# Side-chain swaps in a minibinder against ribosomal protein L7ae

The starting design was a 93-residue minibinder that laid its second and third helices against the 50S ribosomal protein L7ae from Eubacteriales. All structures and binding effects described here were computed, and none was measured.

Target sequence: MKVKLINDKFLSLLGLCQKAGKMISGSMQCESAVRSGKVHLLIISEEASEATIDEFTHLCTNRNIPLIITGDKDELGSAIGKHSRTLLAVSDPVFKKLLLKKYQEIQHGGDR

Starting design: MTLLEELLNKYDDDVKYMFNELLNYQAKEIKKRKNEPYEIPADEVADEFFKDIVFYLIEELDKELREELGKEFYKELYKEFKKEFKKVVKKAQ

Backbone model:
């Protein structure tokens, strides 16, 4: 019964990011924001197509934008109070730092 | 120093930034809607995200420590949060 325990903290922080007005969602909106230099962190669902992952990996790499592939579309959408989302773009550098820190803590299992 | 200030001081400047940006954004959203048919009171907006931000701030505390904080701590923290948010709403354009 631990399937979502680690992700719950990260997903909760995504919700705070949305409530602070620092989240962009939707494929067209995320692509536009990446190209215009507004994005500090991109989050892609594990369910995203290979084409989508490749496209945004290329865009982000060229712009030195960190990229996380995690969560299913329903989890990401629900975290920000919306329907399924493939892409979430974080538009604030401090929220980027907070989210990356939390993600890395979850990946390393904090209690080891 | 208030309980809210003491709690925030346990965290670095990034967490304090997040807290302030959340309050400021939500306050601006309330002000933007002031000429609409329904205006959501600041208390209701505070209730919407009190759980999320306060529990985020407390979530990393040890379980035994969290249980020792007691209901009076949360009650007082909530009062301070609402007071601070109302000040931010009043200042927002």
């Amino acid at each position: 019964m631990k399937v979502k325990l680690i992700n719950d903290k990260f997903l909760s922080l995504l919700g705070l990011c949305q409530k602070a007005g620092k989240m962009i969602s939707g494929s067209m909106q995320c692509e536009s924001a990446v190209r215009s230099g507004k994005v500090h962190l991109l989050i892609i669902s594990e369910e995203a197509s290979e084409a989508t992952i490749d496209e945004f990996t290329h865009l982000c790499t060229n712009r030195n934008i960190p990229l996380i592939i995690t969560g299913d579309k329903d989890e990401l959408g629900s975290a920000i109070g919306k329907h399924s989302r493939t892409l979430l773009a974080v538009s604030d550098p401090v929220f980027k730092k907070l989210l990356l820190k939390k993600y890395q803590e979850i990946q390393h299992g904090g209690d080891r | 120093m208030t309980l809210l200030e003491e709690l925030l001081n346990k965290y670095d400047d990034d967490v304090k930034y997040m807290f302030n940006e959340l309050l400021n954004y939500q306050a601006k959203e309330i002000k933007k809607r002031k000429n609409e048919p329904y205006e959501i009171p600041a208390d209701e907006v505070a209730d919407e995200f009190f759980k999320d931000i306060v529990f985020y701030l407390i979530e990393e505390l040890d379980k035994e420590l969290r249980e020792e904080l007691g209901k009076e701590f949360y009650k007082e923290l909530y009062k301070e949060f609402k007071k601070e948010f109302k000040k931010v709403v009043k200042k927002a354009q």

On binder helix 2, D14, Y17 and M18 covered the target's hydrophobic V94, F95 and L98, while L22, Y25 and Q26 met the target around K19 and A20, where a helix runs into a loop. On binder helix 3, I53 and Y56 lay against target L16. Salt bridges joined binder D14, E21, D52 and E60 to the surrounding target lysines.

## V15→A + E21→D + L22→I

In the starting design, binder V15 grazed target L98, E21 formed a salt bridge with target K22, and L22 rested on target L16, K19 and A20. The mutant came out far behind in the prediction. A15 made no lasting contact, I22 kept the same partners, and binder Y17 came off target F95. D21 retained the bridge but sat near target D92, so charge repulsion may have contributed.

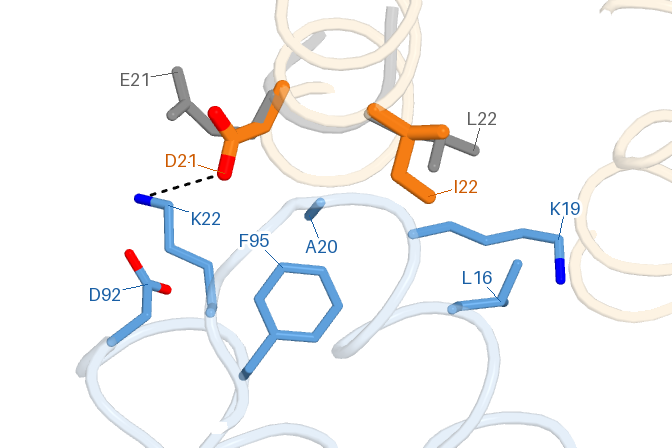
L22→I and E21→D near target L16, K19, K22 and D92, with old side chains in gray, new ones in orange and target residues in blue. In every panel, a dashed line is a polar contact in that particular model; a bond that most other predictions lack is treated as absent in the text.

## D14→E

Binder D14 lay against target V94 and L98 and paired with target K97. Lengthening it was predicted to be harmless but no improvement, and the starting design was retained. E14 preserved those contacts and also leaned on the lysine, suggesting that either acid could reach it.

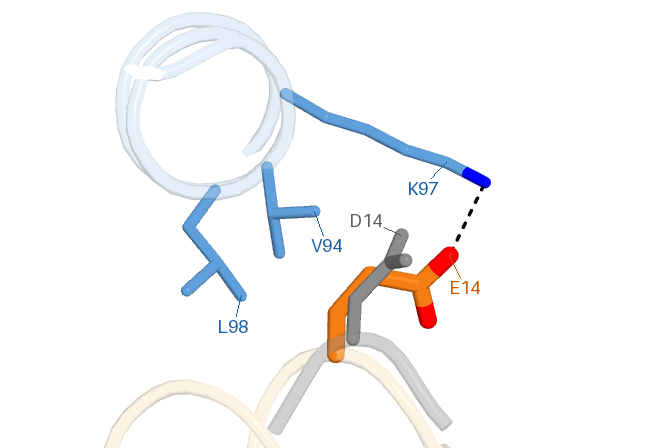
D14→E beside target V94, K97 and L98.

## M1→P + L22→V + E59→S

Binder M1, in a loop, had no regular partner, while L22 touched target L16, K19 and A20, and E59 lay against target K9. Together the swaps were predicted to stabilize the complex, and this mutant became the best design so far. P1 stayed clear of the target, V22 kept target L16 and A20, and S59 only brushed target K9. These reduced contacts did not explain the gain, and no single swap could be credited.

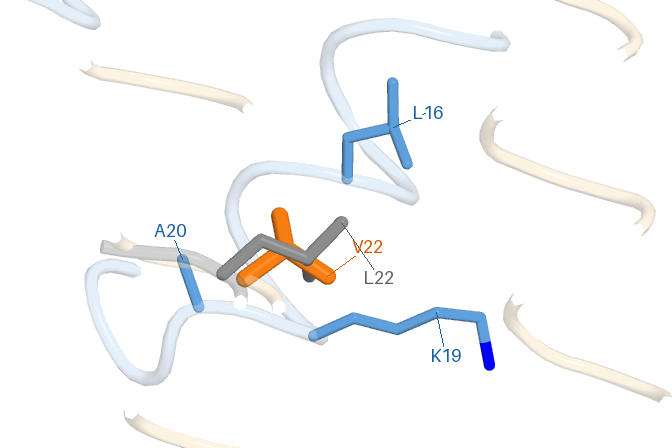
L22→V beside target L16, K19 and A20.

## D14→L + F49→W + E60→W

In the updated design, binder D14 paired with target K97, F49 rested on target K19, and E60 bridged target K9 and K102. The combination was predicted to destabilize the complex greatly and was dropped. The binder shifted, with L14 against target V94, K97 and L98, W49 out of contact, and W60 on target L13. Hydrophobic packing was probably a poor substitute for the lost salt bridges.

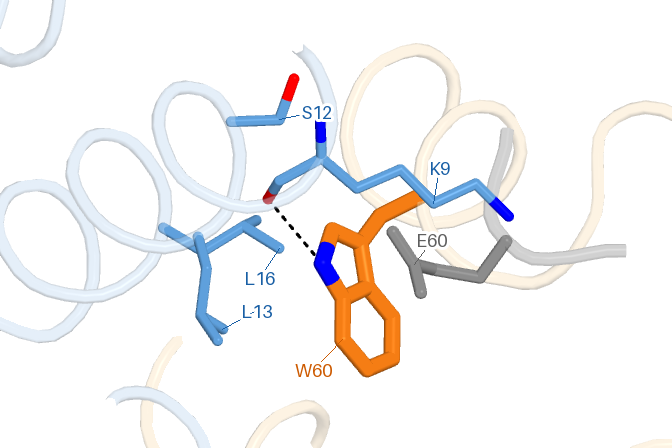
E60→W near target K9, S12, L13 and L16, with the old binder laid onto the new pose.

## Y17→L + I53→V + E60→F

Binder Y17 hydrogen-bonded to target D92 and covered target V94 and F95, I53 skimmed target L16, and E60 held its lysine bridges. The prediction put this mutant far behind the best design so far. V53 settled against target L16, but L17 retained only target V94, F60 found no steady partner, and binder E21 lost its bridge. Missing polar contacts on both helices offered a plausible cause.

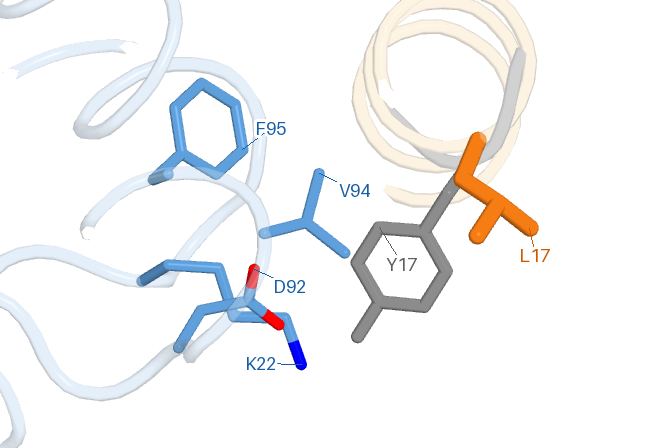
Y17→L among target K22, D92, V94 and F95.

## Y17→G + E21→Q + E60→V

These swaps replaced the binder tyrosine lying on target D92, V94 and F95, the acid paired with target K22, and the acid bridging target K9 and K102. They were predicted to be very harmful. G17 lost hold of the target, and V60 scarcely reached target K102. Q21 gained a hydrogen bond to target D92, apparently too little to offset the missing ring and charges.

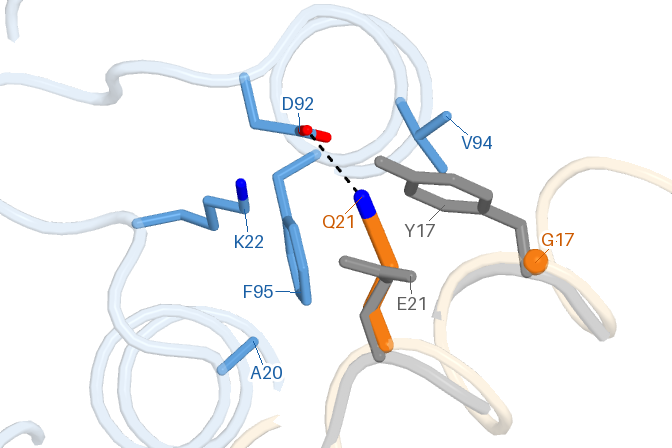
E21→Q and Y17→G near target K22, D92, V94 and F95.

## Q26→G + Y56→Q + E60→W

Binder Q26 hydrogen-bonded to the backbone of target K19, Y56 covered target L13 and L16, and E60 paired with target K9 and K102. A large destabilization was predicted. In a shifted pose, W60 took over the two leucines, Q56 moved to target K19, and G26 lacked the hydrogen bond, although binder E64 picked up target K102. Every mutant lacking E60 had fared badly, which implicated that acid without isolating it.

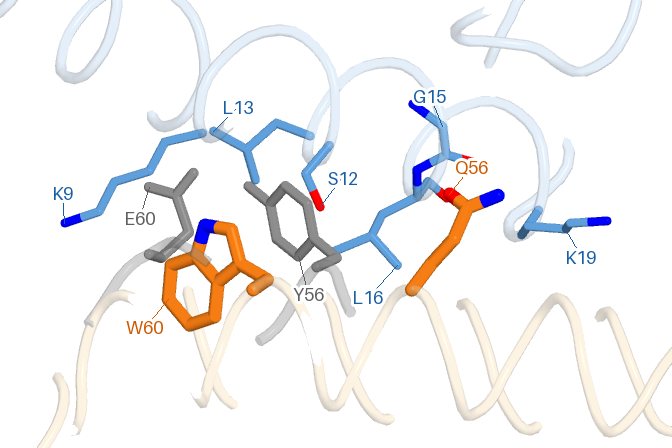
E60→W and Y56→Q near target K9, L13, L16 and K19, with the old binder superimposed on the new pose.

## Y25→N

The ring of binder Y25 lay across target K19, A20 and G21. With asparagine there, the design came out behind in the prediction. N25 still touched the first two and hydrogen-bonded to the lysine's backbone, but no longer reached target G21. Broad coverage of this helix end seemed to be worth more than an added hydrogen bond.

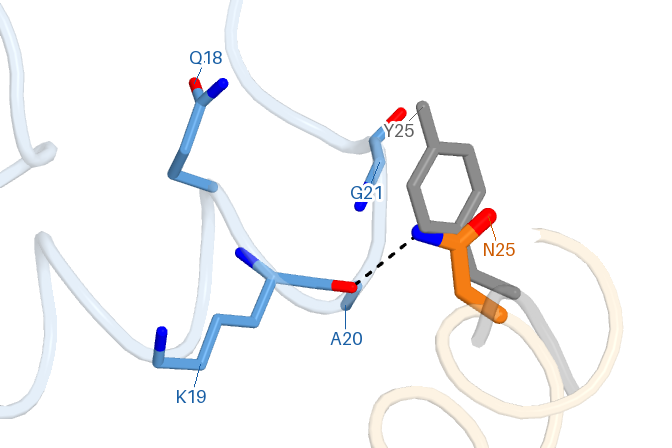
Y25→N beside target Q18, K19, A20 and G21.

## V22→L

This swap restored the original leucine where binder V22 touched target L16 and A20. It came out about level in the prediction, and valine stayed. L22 met target K19 and A20, while binder M18 reached target L13. The tie hinted that the earlier gain owed more to M1→P, E59→S or both than to valine.

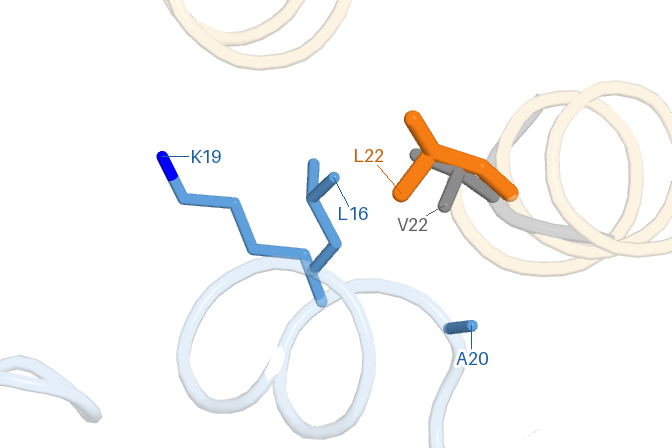
V22→L next to target L16, K19 and A20.

## D52→E

Binder D52 sat against target L16 and formed a salt bridge with target K19. Glutamate was predicted to be harmless, with no advantage, and was not carried forward. E52 kept the bridge and spread onto target G15 and K19. As at binder position 14, the length of the acid appeared to matter little.

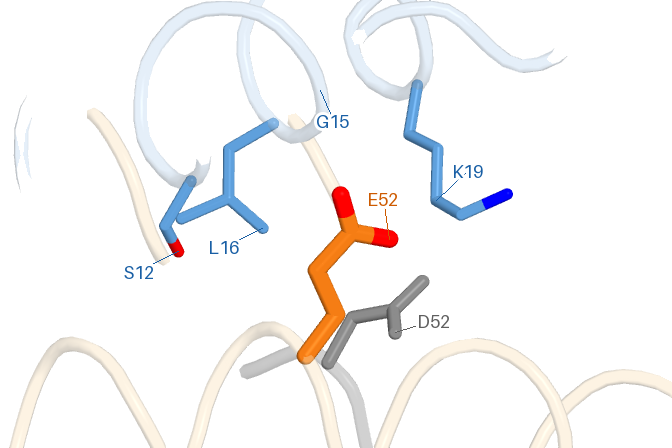
D52→E near target S12, G15, L16 and K19.

## E21→S

Serine replaced the binder acid that paired with target K22. The swap was predicted neither to stabilize nor to destabilize the complex appreciably, so E21 remained. S21 gave up the bridge and touched target F95. Either the bridge contributed little or the new contact made up for it.

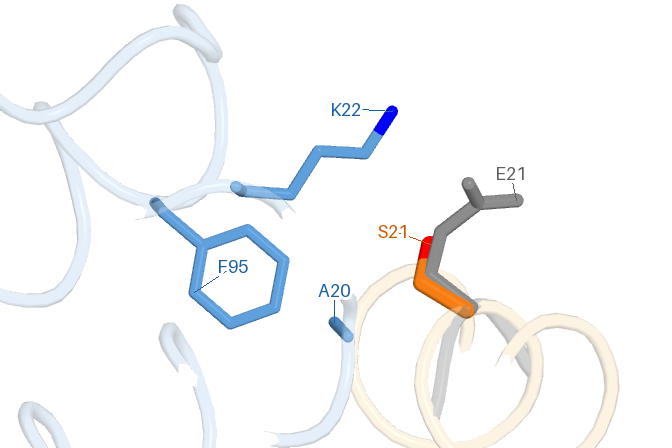
E21→S beside target A20, K22 and F95.

## Y56→A

Binder Y56 spanned target L13 and L16. Cutting it back to alanine was predicted to be harmful. A56 made only glancing contact with either leucine, and although binder M18 reached target L13, the hydrophobic patch was probably less well buried without the ring.

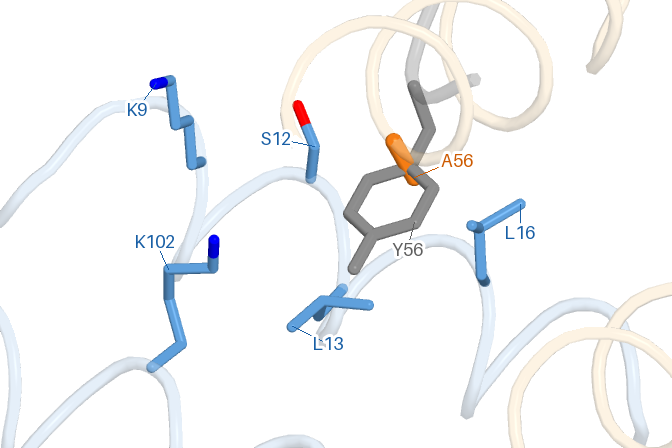
Y56→A near target K9, S12, L13 and L16.

## M18→I + Y25→S + S59→G

Binder M18 nestled among target L16, F95 and L98, Y25 covered target K19 through G21, and S59 grazed target K9. This mutant fell far behind in the prediction. I18 lost target L16, and binder Y17 slipped off target F95. S25 touched target A20 and hydrogen-bonded to the backbone of target K19, while the G59 backbone bonded to target K9. Lost packing likely outweighed the new hydrogen bonds, though the share of each swap was unknown.

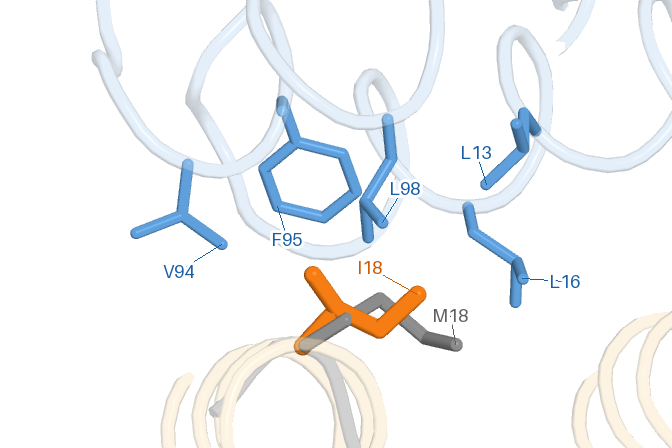
M18→I among target L13, L16, V94, F95 and L98.

## S59→L

Binder S59 had only a light contact with target K9. Leucine in its place was predicted to destabilize the complex. L59 lay against target D8 and K9 and made a backbone hydrogen bond to the lysine, and binder Y56 reached target K102. The added contacts did not account for the result, although a hydrophobic side chain may have suited these charged neighbours poorly.

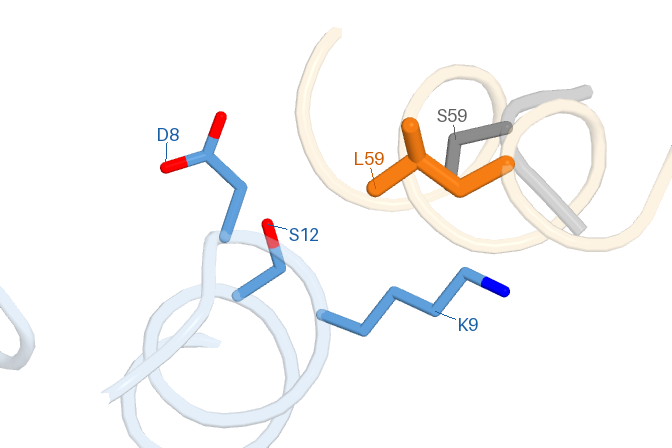
S59→L beside target D8, K9 and S12.

## E21→Q

Binder E21, the partner of target K22, became an uncharged amide of similar size. The mutant drew roughly even with the best design so far in the prediction and was not kept. Q21 merely brushed target A20, K22 and F95. Together with the serine result, this suggested that the salt bridge was dispensable.

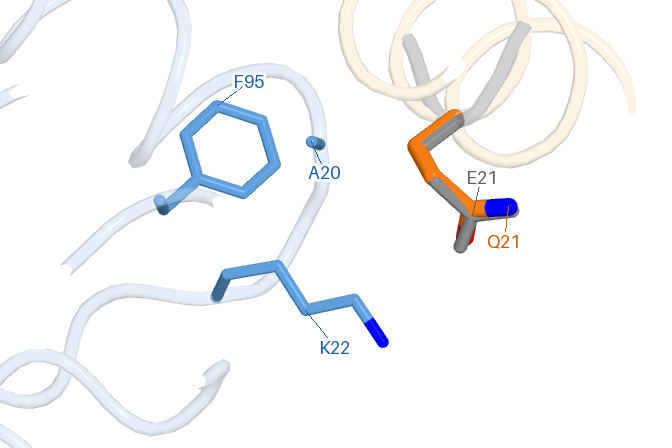
E21→Q next to target A20, K22 and F95.

## F49→L

The ring of binder F49, on helix 3, rested against target K19. Leucine was predicted to be very helpful, and the mutant became the best design so far. L49 hardly met the lysine, but neighbouring binder E48 now lay against it and formed a salt bridge. Binder M18 also gained target L13, while binder F55 left target S12. Removing the ring may have let a second acid join binder D52 at the lysine.

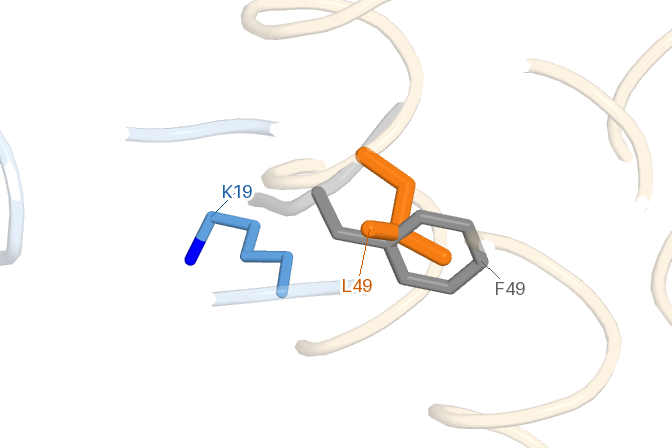
F49→L beside target K19.

## M1→P + L22→V + E59→S + F49→L

The best design overall carried these four swaps. It came out far ahead of the start in the prediction, and its interface was modelled with confidence.

Final design: PTLLEELLNKYDDDVKYMFNEVLNYQAKEIKKRKNEPYEIPADEVADELFKDIVFYLISELDKELREELGKEFYKELYKEFKKEFKKVVKKAQ

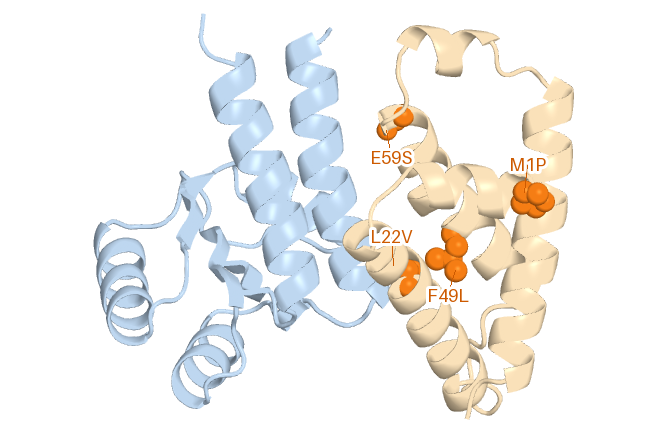
The whole final complex, with the target in pale blue, the binder in pale orange and side chains that differ from the start as orange spheres.

## What the predictions favored

The predictions favored large side chains over the target's hydrophobic surfaces. Single swaps supported tyrosine at binder position 25, across target K19 to G21, and at position 56, over target L13 and L16. Binder Y17, on target D92, V94 and F95, and binder M18, among the target leucines, also looked important, though they were changed only alongside other residues.

Around this core, the favored design set acids against target lysines: binder E48 and D52 at K19, D14 at K97, and E60 at K9 and K102. Leucine was much preferred to phenylalanine at binder position 49. Either acid served at positions 14 and 52, valine or leucine at 22, and glutamate, serine or glutamine at 21.

The predictions disfavored shrinking the interface tyrosines, placing leucine instead of serine at binder position 59, and combinations that made binder E60 hydrophobic. New hydrogen bonds did not make up for lost aromatic packing.